# Tuning a nanobody against a DUF2524 protein

The target is a DUF2524 domain-containing protein from Anaerobacillus: MATHEQVKEQLQQVGEILQLAEEQLNSAKQVQGGDDIKYDEAQLQLEQINNHIERLLMSATPEQRDQLFRARQQVNQMQNKMILGI

The starting nanobody, numbered sequentially rather than by an antibody scheme: ELQLVESGGGLVQAGGSLTVSCAASGDVSVFFALGWSRQAPGKERELVAEISLRGYTNYADTVKGRFTISRDNAKNTLYLQMNSLKPEDTAMYYCAAALRGGSLSYYRHWGQGTQVTVSG

Co-folded model of the target and the binder:
């Protein structure tokens, strides 16, 4: 069963990981290019947080489910952006 | 609910070796960086070693070539192997986790520390 603290912590981590991933996506678009290692590790962080969200969704209350669905959607959108490079 | 517990500290003679361990009670796989810091009496806390999610390492200049950090994500455990120990390595050693590496200020999850004392 997902607790209020677990969901709150997860959503905060999603926000931070999305920011870090966006920084790497933006760096890769610059003339000098980005850092390939940091770009790859940001993609891995997105994969890991997505897995955590999916696990929490299995035990989330109806109230929590909407927040977690929105977070997963944001994570998946960033994953797609980083794959496409846009 | 990440909890970090250090162990393996103790008294060792100069030139000796010691491994300290950090057990995590939760999943560490989302944390970009796991690291060890230390604080000696009268000194600032310093980041000693850091390991990324993919295993890339970074070390303070004062320990390069003597210390080795490793992480075992399957066991949720972080290690610091310390060789060629000097009295200057005497400190409280803290395990930590962060979503971003490169600075001590990014670390938000901390253990309570394990004492390492190096006698000459």
């Amino acid at each position: 069963m997902a607790t209020h603290e677990q969901v709150k912590e997860q959503l905060q981590q999603v926000g931070e990981i999305l920011q870090l991933a966006e920084e790497q996506l933006n760096s890769a678009k610059q003339v000098q290019g980005g850092d390939d290692i940091k770009y790859d590790e940001a993609q891995l962080q997105l994969e890991q947080i997505n897995n955590h969200i999916e696990r929490l969704l299995m035990s989330a209350t109806p109230e929590q489910r909407d927040q977690l669905f929105r977070a997963r959607q944001q994570v998946n959108q960033m994953q797609n952006k980083m794959i496409l490079g846009i | 609910e990440l909890q970090l517990v250090e162990s393996g500290g103790g008294l060792v003679q100069a030139g000796g070796s010691l491994t300290v361990s950090c057990a995590a009670s939760g999943d560490v796989s989302v944390f970009f960086a796991l690291g060890w810091s230390r604080q000696a009496p009268g000194k600032e806390r310093e980041l000693v070693a850091e390991i990324s999610l993919r295993g890339y390492t970074n070390y303070a200049d004062t320990v390069k070539g003597r210390f080795t950090i490793s992480r075992d994500n399957a066991k949720n455990t972080l290690y610091l192997q310390m060789n060629s120990l000097k009295p200057e390595d005497t400190a409280m050693y803290y395990c930590a986790a962060a979503l971003r590496g490169g600075s001590l200020s990014y670390y938000r999850h901390w253990g309570q520390g394990t004492q390492v004392t190096v006698s000459g």

All structures and binding effects described here are computed predictions, not measurements.

## 1. F32Y+L53W+R100I

What happens when each of the nanobody's CDR loops takes a mutation, in F32Y+L53W+R100I?

Prediction: The candidate is predicted to bind more weakly, so the starting design remains the incumbent. Binder F32 originally rests against target E41 and Q45, binder L53 against target L44, and binder R100 against target L20 while forming a salt bridge with target E23. The candidate cannot be placed reliably. Isoleucine cannot keep that bridge, but the larger aromatics may also contribute.

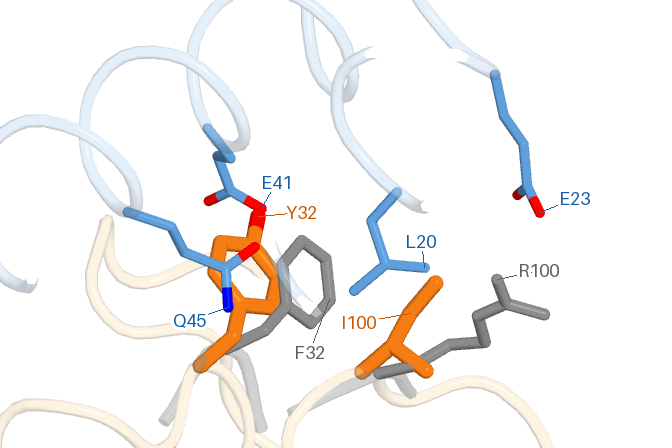
R100I and F32Y are overlaid on the incumbent's pose near target L20, E23, E41 and Q45, with old side chains gray, new ones orange and target residues blue. Here and below, any dashes link polar atoms that lie close in one sampled model; the text counts only contacts that most of the models share.

## 2. F32N+S52M+L99I

How does the binder respond to F32N+S52M+L99I?

Prediction: Affinity is expected to stay about the same, and the incumbent stands. Binder N32 gains a hydrogen bond to target E41 as position 52 loses one, which may be an even trade. Binder I99 keeps leucine's contacts with target E16 and I17 and its backbone hydrogen bond to Q45, but lets go of Q13.

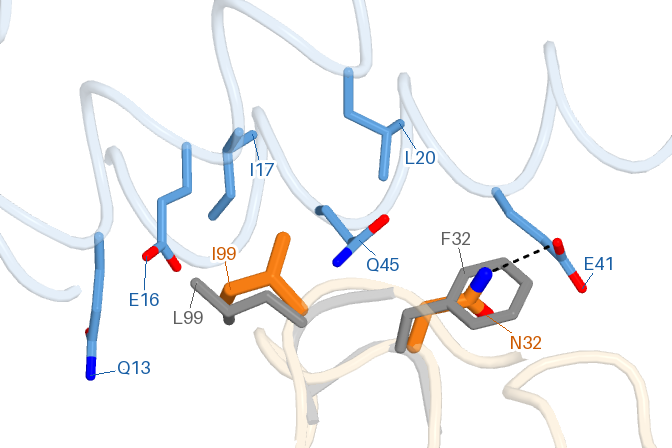
L99I and F32N appear with target Q13, E16, I17, L20, E41 and Q45.

## 3. S52F+R54I+Y56N

What does S52F+R54I+Y56N, entirely within CDR2, do to binding?

Prediction: These mutations are predicted to diminish binding and are dropped. In the incumbent, binder S52 hydrogen-bonds to target E41, binder R54 forms a salt bridge with target D40, and binder Y56 lies against target I37. The new arrangement is uncertain, but hydrophobic side chains at 52 and 54 plausibly leave those acids without partners.

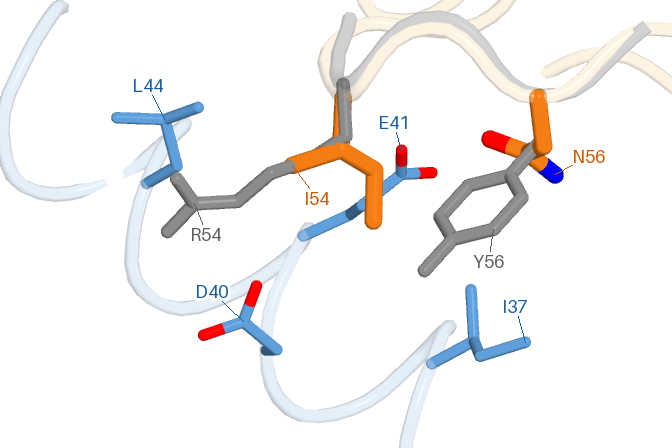
R54I and Y56N are overlaid on the incumbent's pose beside target I37, D40, E41 and L44.

## 4. V30I+N58K+R108K

Does V30I+N58K+R108K make a difference?

Prediction: Binding is predicted to change little, so the incumbent stays. Binder I30 retains target Q45, Q48 and I49 while trading H52 for Q13. Binder position 58 has no lasting contact before or after. Binder K108 loses arginine's salt bridge to target E16, suggesting that this bridge is dispensable or its loss is offset.

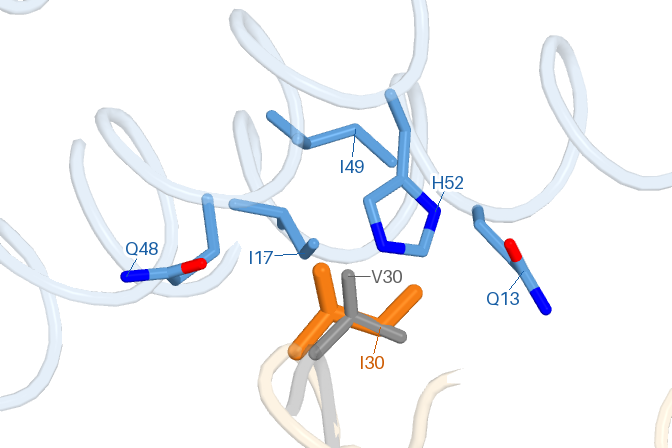
V30I is shown among target Q13, I17, Q48, I49 and H52.

## 5. V30Q+F32Y+L53Y

What follows when V30Q+F32Y+L53Y adds polar groups to CDR1 and CDR2?

Prediction: The combination is expected to reduce affinity and is set aside. Binder V30 normally sits against target Q48, I49 and H52, while binder F32 and L53 cover target E41, L44 and Q45. No dependable pose emerges, though larger, more polar side chains may be harder to bury against this helix.

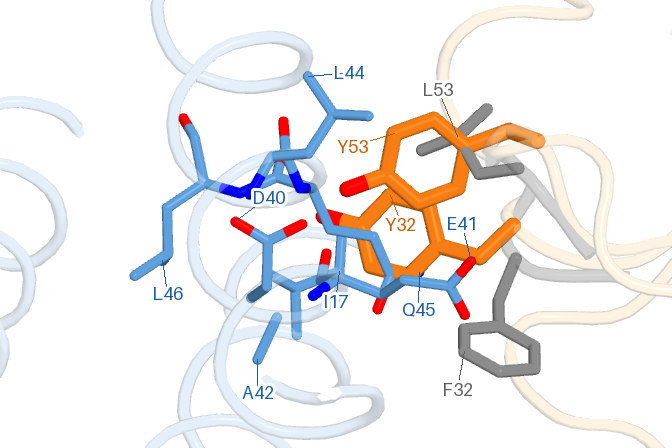
L53Y and F32Y are overlaid on the incumbent's pose, with target residues including E41, L44 and Q45.

## 6. D27E+V30L+R54G

How does D27E+V30L+R54G compare with the incumbent?

Prediction: The candidate is predicted to bind about as tightly and is not adopted. In the incumbent, binder D27 hydrogen-bonds to target H52, which binder V30 also touches. Glycine at binder position 54 cannot supply the salt bridge to target D40. With the new pose uncertain, contacts do not explain why this costs so little.

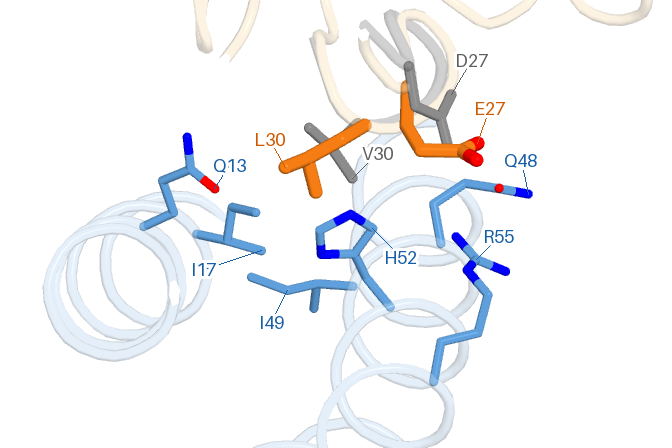
V30L and D27E appear with target Q13, I17, Q48, I49, H52 and R55.

## 7. S52N+Y56F+R100N

Where does S52N+Y56F+R100N leave affinity?

Prediction: It is expected to reduce affinity, leaving the incumbent in place. Binder S52, Y56 and R100 meet target E41, I37 and E23 respectively, but their replacements cannot be located with confidence. Asparagine at 100 lacks arginine's reach and charge, a possible cause that is not separated from the other mutations.

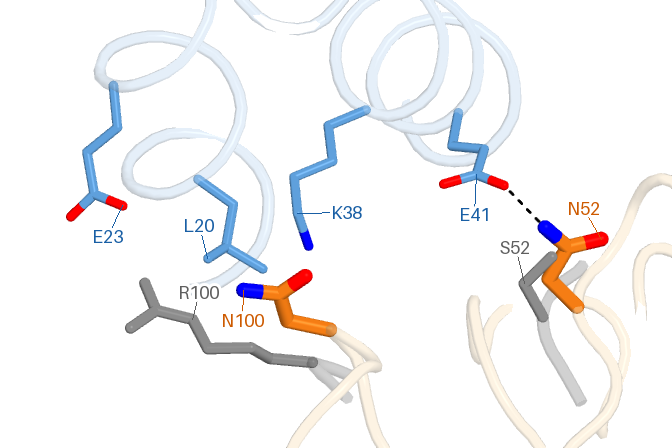
R100N and S52N are shown with target L20, E23, K38 and E41.

## 8. L53F

What if L53F alone puts an aromatic ring in CDR2?

Prediction: L53F is predicted to boost binding, and this candidate becomes the incumbent. Leucine lay against target L44, whereas phenylalanine only grazes target E41. Elsewhere, binder S29 gains a hydrogen bond to target H52, binder V30 reaches target I17 and binder F32 reaches target L44, although binder R54 and L99 lose some packing. The benefit may come from how the loops settle together.

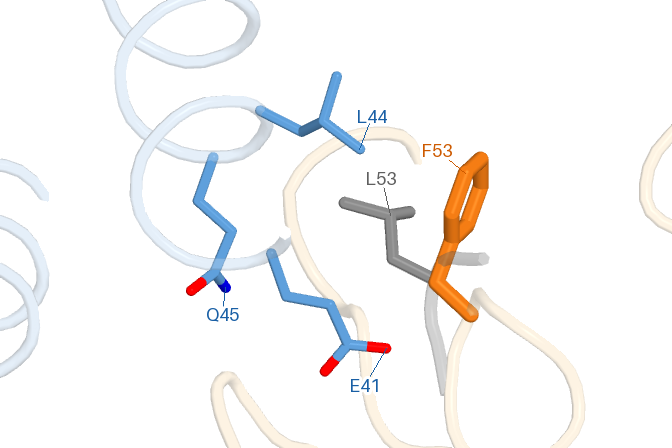
L53F appears beside target E41, L44 and Q45.

## 9. S29F+Y56R+R108K

With F53 in place, what does S29F+Y56R+R108K do?

Prediction: The candidate is predicted to bind far more weakly and is discarded. It has no trustworthy pose. Binder F29 cannot make serine's side-chain hydrogen bond to target H52, but binder Y56's packing against target I37 and binder R108's bridge to target E16 are also at stake.

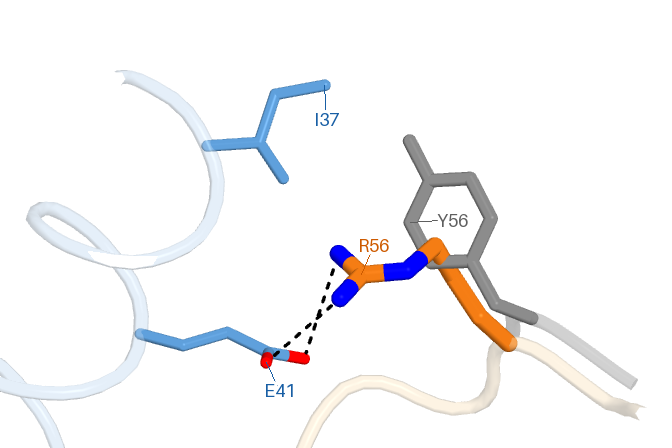
Y56R is shown with target I37 and E41.

## 10. V28T

Does V28T, swapping a methyl for a hydroxyl in CDR1, matter?

Prediction: The mutation is predicted to diminish binding and is not kept. Neither valine nor threonine at binder position 28 touches the target consistently here, so the contacts offer no explanation.

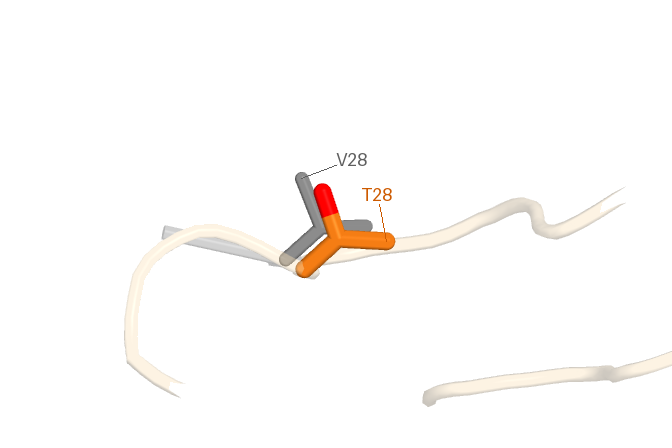
V28T is shown with no target residue near enough to draw.

## 11. F32V

What is the effect of shrinking a CDR1 side chain with F32V?

Prediction: F32V is expected to reduce affinity sharply, and the incumbent is retained. Binder F32 spreads across target E41, L44, Q45 and Q48. The candidate's placement is unresolved, but valine is probably too short to cover that surface, and it cannot offer the hydrogen bond that asparagine makes in candidate 2.

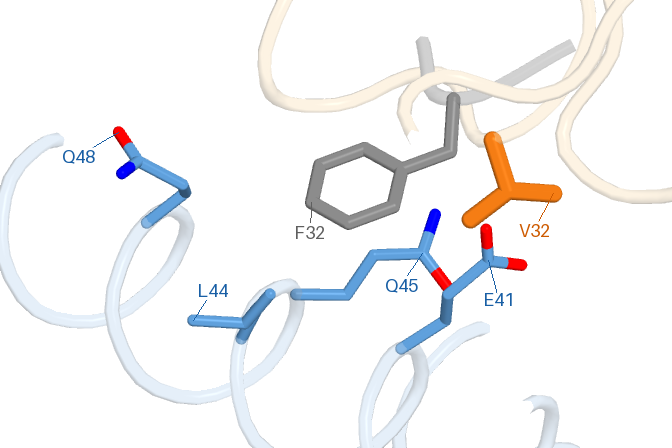
F32V is overlaid on the incumbent's pose against target E41, L44, Q45 and Q48.

## 12. F31Y+Y56R+R108K

How does F31Y+Y56R+R108K fare?

Prediction: This candidate is predicted to bind more tightly, and all its mutations enter the incumbent. Where binder F31 only brushed target Q13, Y31 forms a hydrogen bond. Binder R56 keeps tyrosine's contact with target I37 and adds a salt bridge to D35, in a target loop. Binder F53 gains a backbone hydrogen bond to target E41. Together these gains may outweigh binder K108's loss of the bridge to target E16.

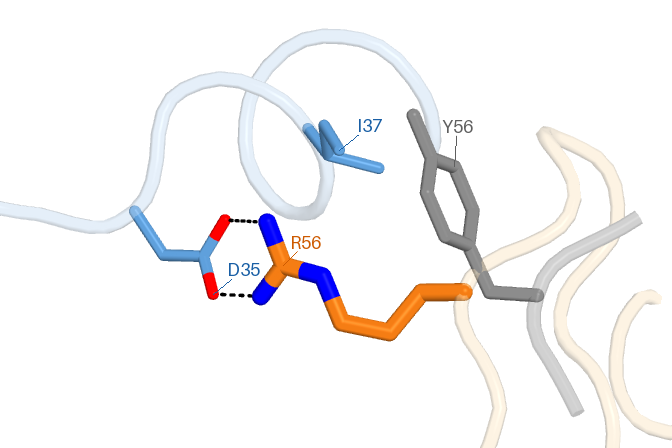
Y56R appears beside target D35 and I37.

## 13. F53L

What happens if F53L now restores the original leucine?

Prediction: The reversal is predicted to diminish binding greatly, so F53 stays. Binder L53 touches target L44 and Q45 but gives up the packing and backbone hydrogen bond that F53 now has with target E41. The neighboring contacts gained in candidate 8 also disappear, suggesting that the ring supports this particular pose. New salt bridges, from binder D27 to target R55 and binder R56 to target E41, apparently do not compensate.

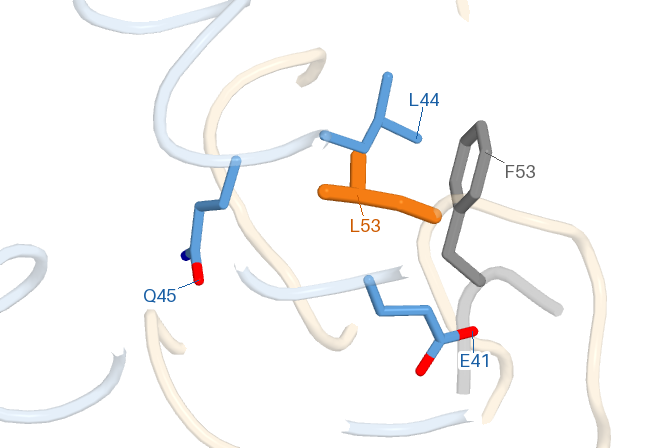
F53L is shown with target E41, L44 and Q45.

## 14. S29F

What does S29F do by itself?

Prediction: It is expected to reduce affinity steeply, and the incumbent is unchanged. The hydroxyl through which binder S29 can bond to target H52 is gone, and no reliable pose is found. A bulky ring may fit poorly in this arrangement of CDR1, which could also account for candidate 9.

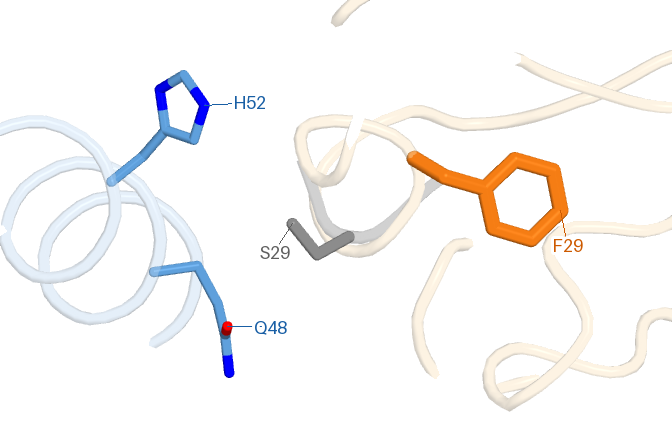
S29F appears near target Q48 and H52.

## 15. V28T+F53L+R56Y

What comes of combining V28T+F53L+R56Y?

Prediction: The candidate is predicted to bind much more weakly and is not carried forward. Its contacts cannot be assigned with confidence. Tyrosine at binder position 56 lacks the charge to bridge to target D35, which may compound the losses predicted separately for V28T and F53L.

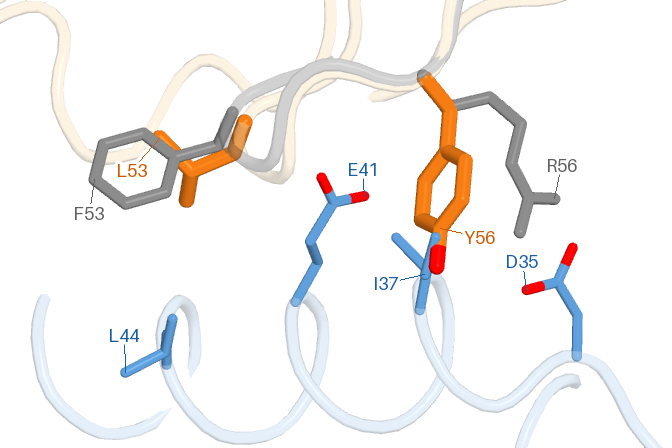
R56Y and F53L are overlaid on the incumbent's pose near target D35, I37, E41 and L44.

## 16. V28T+S29F+F53L

What comes of combining V28T+S29F+F53L?

Prediction: The combination is expected to enhance affinity greatly and gives the new incumbent. The pose shifts. Binder T28 now lies against target H52, binder F29 has no lasting contact, and binder L53 meets target L44 and Q45, releasing E41. Binder Y31 takes over from V30 both the contact with target I17 and the backbone hydrogen bond to target Q45, while binder D27 gains a salt bridge to target R55.

Each mutation alone is predicted to diminish binding. Together they seem to permit a different seating of CDR1, in which S29 and F53 are no longer needed.

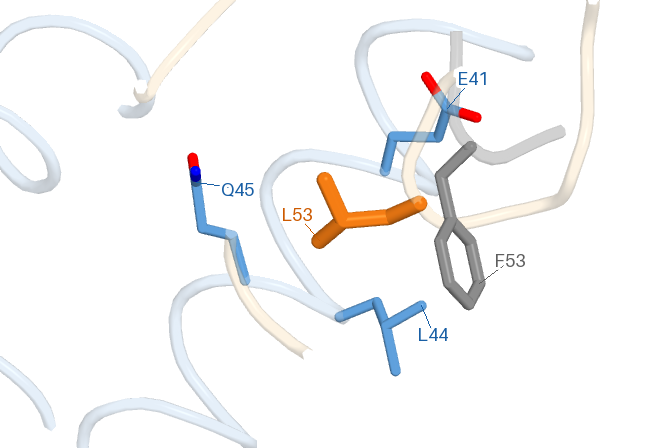
F53L appears beside target E41, L44 and Q45.

## What this target wants from a binder

The best design overall is candidate 16, which carries V28T+S29F+F31Y+Y56R+R108K and is predicted to bind far more tightly than the start, with a confidently modelled interface: ELQLVESGGGLVQAGGSLTVSCAASGDTFVYFALGWSRQAPGKERELVAEISLRGRTNYADTVKGRFTISRDNAKNTLYLQMNSLKPEDTAMYYCAAALRGGSLSYYKHWGQGTQVTVSG

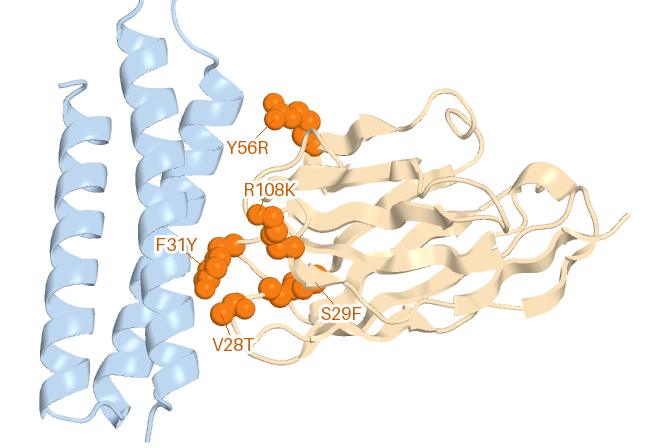
The final complex shows the target in pale blue and the binder in pale orange, with side chains that differ from the start as orange spheres.

The predictions favor aromatic and aliphatic side chains against the target's helices. Binder Y31 is central, its ring meeting target I17, Q48, I49 and H52 while it hydrogen-bonds to Q13. Binder L99 covers target Q13, E16 and I17, and binder L53 covers target L44 and Q45. The smaller binder residues T28 and V30 fit against target H52 and Q48 respectively.

Around this core, they favor complementary charges and hydrogen bonds. Binder R54, R56 and R100 pair with target D40, E41 and E23 respectively, binder S52 bonds to target E41, and binder D27 engages target H52 and R55. The bridge from binder position 108 appears expendable.

They disfavor the combinations that remove binder R100 or put tyrosine at 32 with a larger polar aromatic at 53. Valine at 32 is also disfavored in the earlier pose, although F32 is not among the final contacts. Finally, they favor choosing binder positions 28, 29 and 53 as a group, since the side chain that suits each depends on the others.